The surface this binder covered was a largely greasy patch made of helices and the loops joining them, with acidic and basic side chains set among the hydrophobic ones. It belonged to a light-independent protochlorophyllide reductase subunit B-like C-terminal domain-containing protein from Nitrospiraceae. Every structure and every binding outcome described here came from computation, not from an experiment.

Target sequence: MMRCTCGSDFRCEVLEEWEDGQILLRYRCNRCGFRVGIETDDRKGGVLFDNPVWTDEARHRLERLPPYVGPLVRQDVEDYADRNGLTVISTDVMTEAGNQGMVSWHPEAKQRLSRVPGPVRAMARVELERTAQDRGLSEVTVELMEEIKARYFGMAAPRS
Starting binder, an 87-residue minibinder: QLLKRRFFPQLAIMLFFAAEIINEENEGDEDEEEIEEIILEVLDEVVEIVEDPDLDEEDLFELLQDIMEKLIEKLEEIKNKREDNEQ

Predicted structure:
Amino acid sequence: MMRCTCGSDFRCEVLEEWEDGQILLRYRCNRCGFRVGIETDDRKGGVLFDNPVWTDEARHRLERLPPYVGPLVRQDVEDYADRNGLTVISTDVMTEAGNQGMVSWHPEAKQRLSRVPGPVRAMARVELERTAQDRGLSEVTVELMEEIKARYFGMAAPRS
Amino acid sequence: QLLKRRFFPQLAIMLFFAAEIINEENEGDEDEEEIEEIILEVLDEVVEIVEDPDLDEEDLFELLQDIMEKLIEKLEEIKNKREDNEQ
Repeated sequence: MMRCTCGSDFRCEVLEEWEDGQILLRYRCNRCGFRVGIETDDRKGGVLFDNPVWTDEARHRLERLPPYVGPLVRQDVEDYADRNGLTVISTDVMTEAGNQGMVSWHPEAKQRLSRVPGPVRAMARVELERTAQDRGLSEVTVELMEEIKARYFGMAAPRS
Repeated sequence: QLLKRRFFPQLAIMLFFAAEIINEENEGDEDEEEIEEIILEVLDEVVEIVEDPDLDEEDLFELLQDIMEKLIEKLEEIKNKREDNEQ
């Protein structure tokens, strides 16, 4: 939290990505209008924030996702950032988070995923991959899918 | 914010397996479009409600229960409609 010499708080009004991983922060005082520009990177700039912040470019990229997928991706990226001590979420951080979740799909599980409509398929893919990753698995299998299904629907699924 | 992090994962899983169950029973392209439309309607409603910053844990839990009840009712309606048409 940045405080102006006039005693009021600064508001971050711009958080832009620049070349080579640099970011520009622009703050404006709520009371006197004084502006402060800070050039930093996603590691060093994070000390200025208490909560995860998304660069303007990263937020825009997130907003282009379908509304039902965006919240899941936001959650996954923020979890990745937290695990890696990052507070500023740039488009590079979004890409790294996606690469970190490189969980493969067994062919039968992938076929099963493909049977549902696209919106649900996109949501389920994100969450099932995250579940596999959280359990330390390198692959989404039919066994994992059946375990999760039984947990939510209480059906007498094959036990493993 | 922590509470909202648990909501979307649960919703995603419930919708996926519900759609899968109906698709396995019905095997039709027309039903697939109807199921997708129902799912999109649920997702649109959820997005508008969850964006409310004033919702607490109890509100979100109740919302999930309401959504699950509505989803089950819709799925049963589709299932019953198909059984009637096949007779």

Helix 1 of the binder supplied most of the starting interface. Its F8, I13, F16 and F17 lay against hydrophobic target side chains, while its R5 paired with the target's D79 and its E20 with the target's R112 and K149. Helix 2 covered the target's Y68, P117 and P119, and M68 on helix 3 reached the target's F153.

The first mutant carried A12F, on helix 1, where the small A12 rested on the target's M123. What followed for binding was a predicted impairment, and the running best stayed as it was. The model gave no dependable placement for F12, so its contacts could not be read. A likely reason is size: a phenyl ring needs far more room than a methyl group.

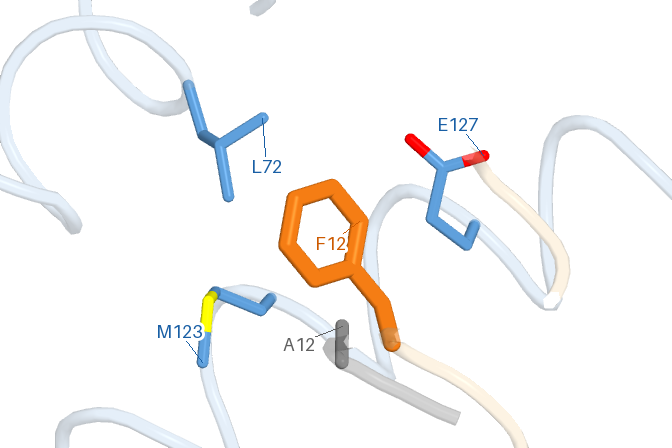
Close-up of A12F, with the old side chain gray, the new one orange and the target's L72, M123 and E127 blue. Dashes in these pictures mark polar contacts in a single prediction; only those that persist from model to model count as bonds in the text.

The next mutant combined L15I and F16I on helix 1. L15 touched the target's V120, and F16 filled a pocket lined by the target's L113, V116, V120, A124 and M145. Against the running best, the pair likely lost on binding, and neither swap was kept. Neither isoleucine was placed reliably. F16I gave up an aromatic ring in a greasy pocket, which may have hurt, but the two swaps were not separated.

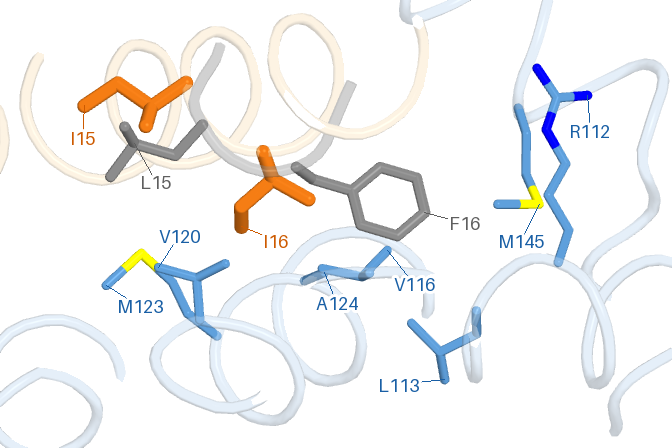
Close-up of L15I and F16I beside the target's R112, L113, V116, V120, M123, A124 and M145.

L11Y changed a helix 1 leucine that made only slight contact with the target's M123. The flag on this mutant was a possible affinity loss, and L11 remained. The position of Y11 was too uncertain to interpret. Tyrosine is bulkier and more polar than leucine, which may have suited this spot poorly, though the contacts themselves did not explain the result.

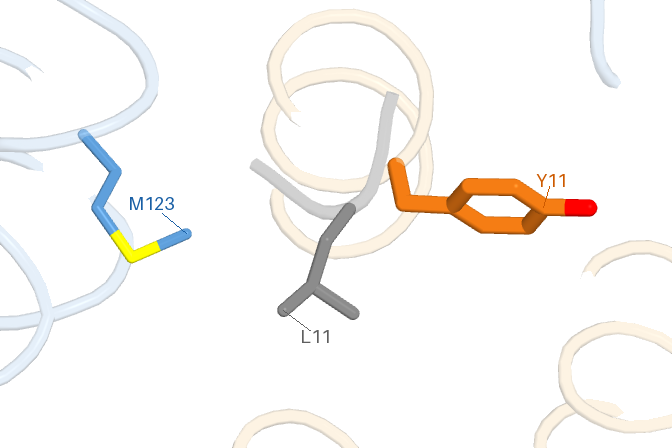
Close-up of L11Y near the target's M123.

R5E and F16L were then made together. R5 bonded through its backbone to the target's Q75, lay against that residue, and formed a salt bridge with the target's D79, though the target's R130 was a like charge nearby. F16 still sat in its hydrophobic pocket. Predicted affinity diminished versus the running best, which was left unchanged. Neither new side chain had a trustworthy position. R5E put a negative charge where a positive one had faced D79, a plausible cost, but F16L may have contributed too.

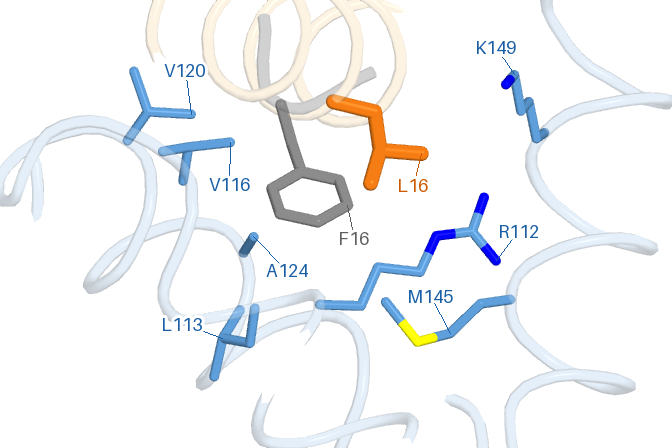
Close-up of F16L, with the variant laid onto the earlier design's pose, near the target's R112, L113, V116, V120, A124, M145 and K149.

Another mutant paired R5F with F17Y. R5 had the contacts just described, and F17, also on helix 1, lay against the target's M145, I148, K149 and F153. The pair was expected to weaken the complex with the target, and both original residues stayed. No firm contacts could be assigned to F5 or Y17. R5F removed the charge that had paired with D79, and F17Y added a hydroxyl to a mostly greasy contact; either could have mattered.

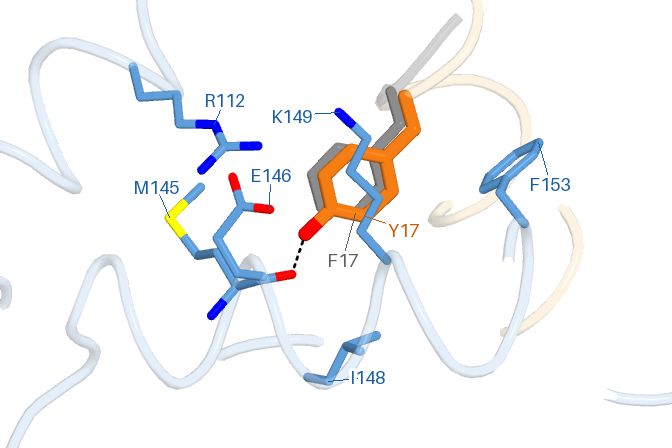
Close-up of F17Y with the target's R112, M145, E146, I148, K149 and F153.

I39G changed a helix 2 residue that only grazed the target's V120. The predicted consequence for binding was impairment, and I39 stayed in place. The model could not settle the region around G39. Glycine has no side chain to offer a hydrophobic neighbor, so lost bulk is a likely reason.

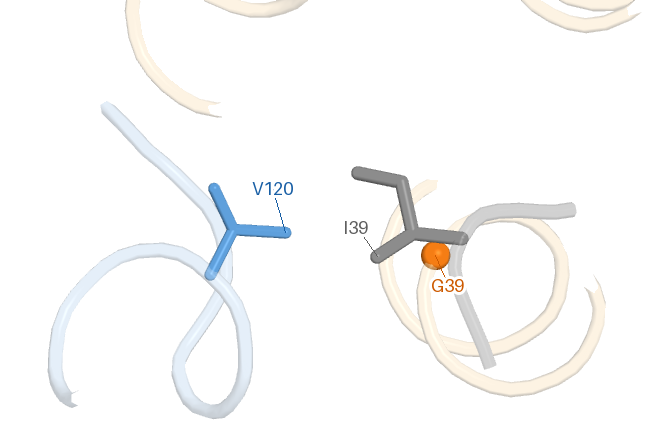
Close-up of I39G beside the target's V120.

I39A tested the same position, with the same slight touch on V120, but left a methyl group behind. Against the running best, this mutant also likely lost on binding, and I39 was again retained. A39 could not be placed with assurance either. The outcome fits the same inference, that a small residue gave up useful hydrophobic bulk.

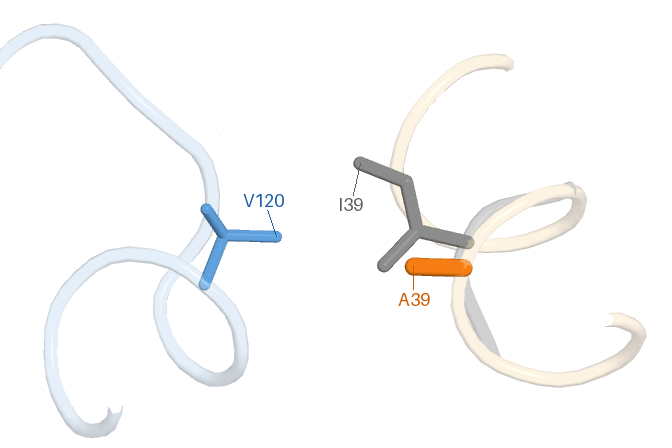
Close-up of I39A, with the variant laid onto the earlier design's pose, beside the target's V120.

I13M altered the middle of helix 1, where I13 lay against the target's E127, L128, I148 and Y152. The flag here was a possible affinity gain, and M13 was carried forward. M13 kept all four contacts and added the target's A124, while R5 no longer lay against Q75. Methionine's longer, flexible side chain probably helped it reach the extra hydrophobic neighbor.

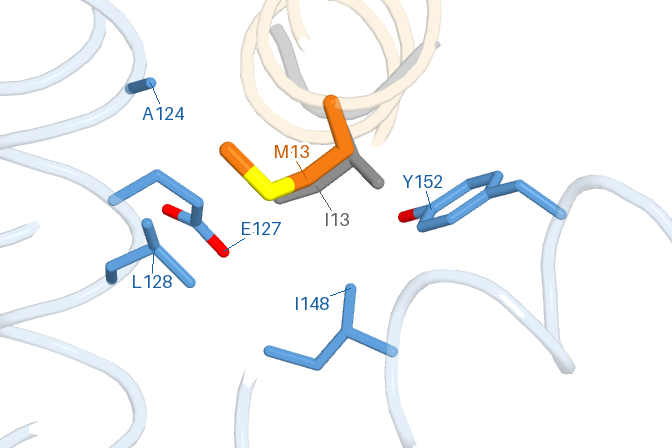
Close-up of I13M among the target's A124, E127, L128, I148 and Y152.

A12G and M13L came together on that new background. A12 rested on the target's M123, and M13 had the five contacts just given. Predicted affinity diminished versus the running best, so A12 and M13 stayed. G12 made only faint contact with the target's V120, M123 and A124, and L13 lost I148. R5 regained Q75 and M14 gained Y152, but F8, P9 and Q10 each lost a contact. Less side chain at both positions may explain the result, though neither swap can be blamed alone.

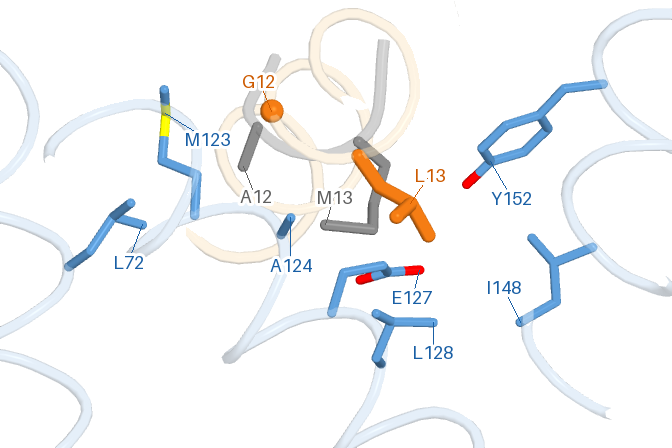
Close-up of A12G and M13L with the target's L72, M123, A124, E127, L128, I148 and Y152.

L43F was a single swap on helix 2, where L43 lay against the target's Y68 in the running best. It was expected to strengthen the complex with the target by a large margin, and F43 was carried forward. F43 kept Y68 and added the target's P67 and M123. Nearby, the binder's E36 gained a hydrogen bond to Y68, while L11, M13 and F16 each gave up one contact. A broad aromatic side chain probably suited this cluster of Y68, proline and methionine better than leucine did.

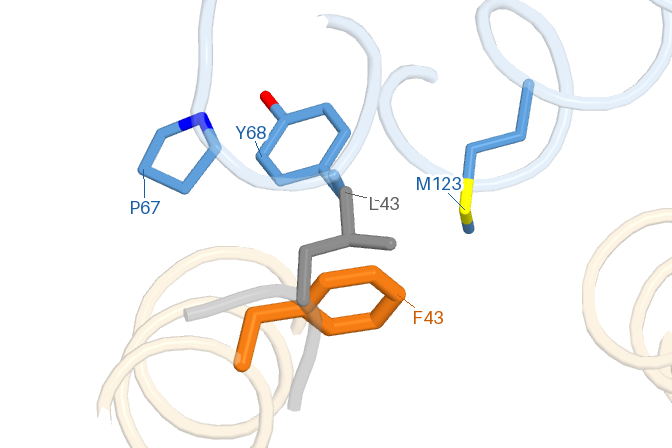
Close-up of L43F, with the old binder laid onto the new pose, near the target's P67, Y68 and M123.

L2R and P9A changed two helix 1 positions at once. L2 had no steady contact with the target, while P9 lay against the target's L72, Q75 and E127. What followed for binding was a predicted enhancement, and both swaps were carried forward. The pose shifted: R2 took over the backbone hydrogen bond to Q75 and the salt bridge with D79, and R5 now paired with D76 and E127. A9 kept only E127. A second positive charge facing this acidic stretch is a likely reason, but P9A was never tested apart from it.

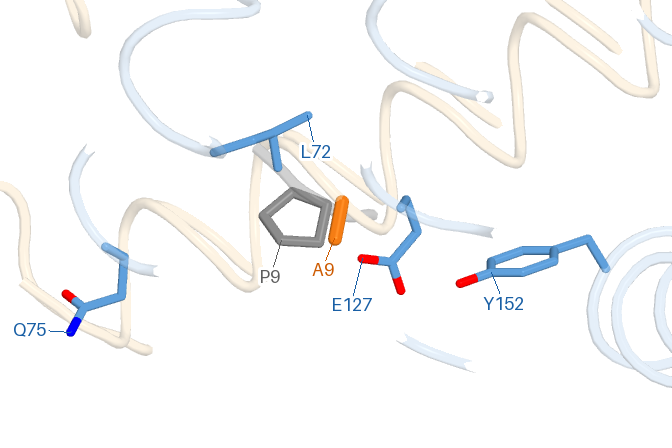
Close-up of P9A with the target's L72, Q75, E127 and Y152.

F17W enlarged the ring at position 17, where F17 touched the target's M145, I148, K149 and F153. Against the running best, it likely lost on binding, and by a wide margin, so F17 stayed. W17 held on to F153 alone. The binder's I21 lost K149 and F153, and its E24 lost a salt bridge with K149. The larger indole probably fit this site poorly.

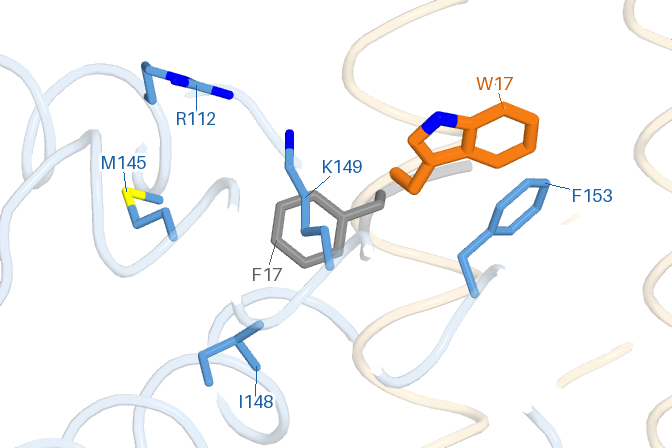
Close-up of F17W with the target's R112, M145, I148, K149 and F153.

E20D and L40V were made together. E20, on helix 1, formed salt bridges with the target's R112 and K149 despite the like charge of E146 nearby; L40, on helix 2, had no steady target contact in the running best. The flag on this mutant was a possible affinity loss, and neither swap was kept. D20 preserved both salt bridges, and V40 still touched nothing steadily. The binder's R2, however, lost its contacts with Q75 and D79. That lost charge pairing may account for the drop, but the contacts did not show why it happened.

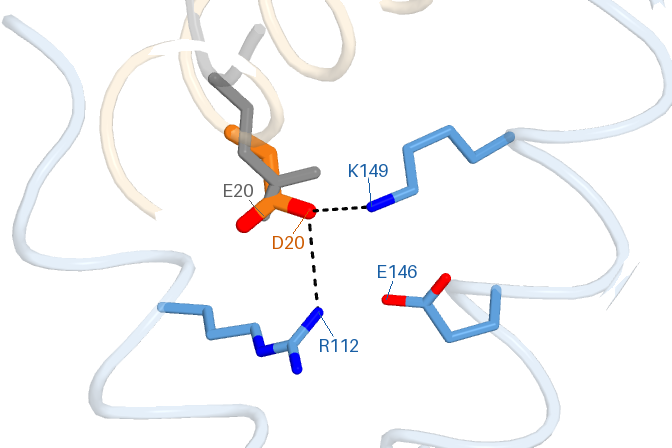
Close-up of E20D with the target's R112, E146 and K149.

F17W and E20D were then combined. F17 lay against M145, I148, K149 and F153, and E20 bridged R112 and K149. Predicted affinity was greatly diminished versus the running best, which again stood. Neither W17 nor D20 settled into a dependable position. F17W had scored just as poorly alone, so the oversized ring probably contributed; what E20D added remained unclear.

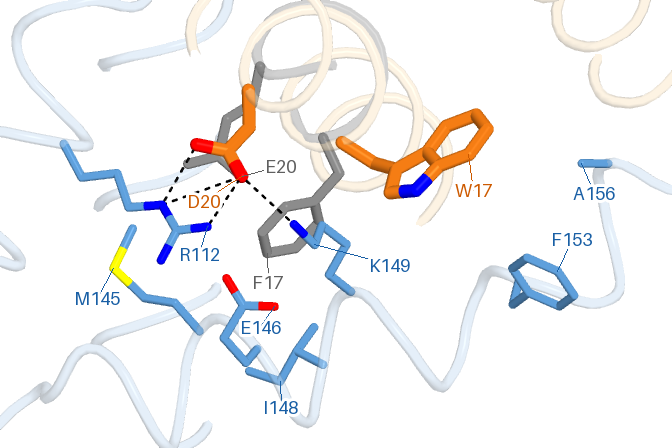
Close-up of F17W and E20D with the target's R112, M145, E146, I148, K149, F153 and A156.

F8W changed a helix 1 residue that lay against the target's Y68, P71, L72 and M123. It was expected to weaken the complex with the target, and F8 was retained. W8 kept Y68, P71 and L72 but lost M123. Backbone hydrogen bonds from R2 to Q75 and from F43 to Y68 also disappeared. The bulkier ring probably disturbed the fit.

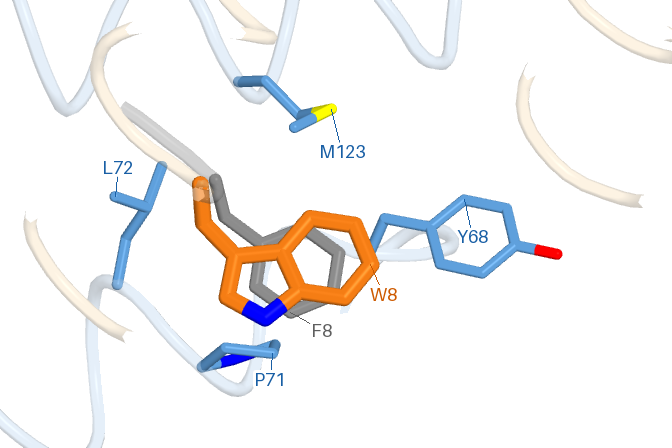
Close-up of F8W with the target's Y68, P71, L72 and M123.

The overall best was therefore the design carrying L2R, P9A, I13M and L43F, predicted to bind far better than the start.

Final binder: QRLKRRFFAQLAMMLFFAAEIINEENEGDEDEEEIEEIILEVFDEVVEIVEDPDLDEEDLFELLQDIMEKLIEKLEEIKNKREDNEQ

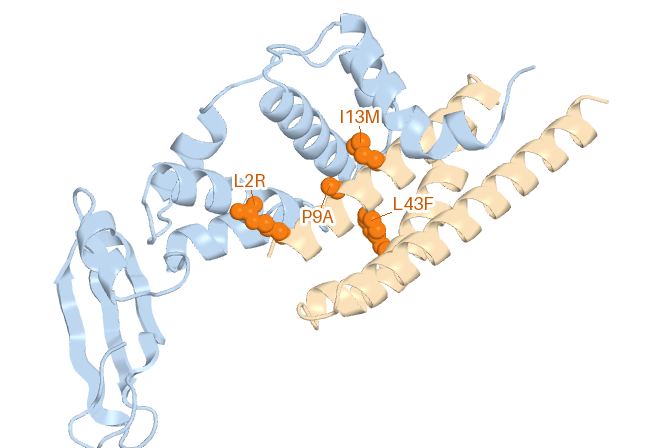
The whole final complex, with the target pale blue, the binder pale orange and the side chains that differ from the start as orange spheres.

For this target, the predictions favored a hydrophobic helix 1 with side chains of specific sizes. Phenylalanine was favored over tryptophan at positions 8 and 17, and methionine over isoleucine at 13. Position 12 favored alanine over phenylalanine, and position 11 favored leucine over tyrosine. Phenylalanine at 16 and leucine at 15 also looked worth keeping, but their replacements were tried only in combinations.

On helix 2, the predictions favored an aromatic side chain at 43, against Y68 and M123, and isoleucine rather than glycine or alanine at 39.

Charge mattered at the edges of the evidence too. The predictions favored positive side chains at 2 and 5, facing the target's D76, D79 and E127, and a negative one at 20, facing R112 and K149. Glutamate looked safer than aspartate at 20. All of these charge lessons rest on paired swaps, so they are less certain than those from single ones. What to avoid, on this evidence, was tryptophan in the phenylalanine sites, a large ring at 12, and loss of bulk at 39.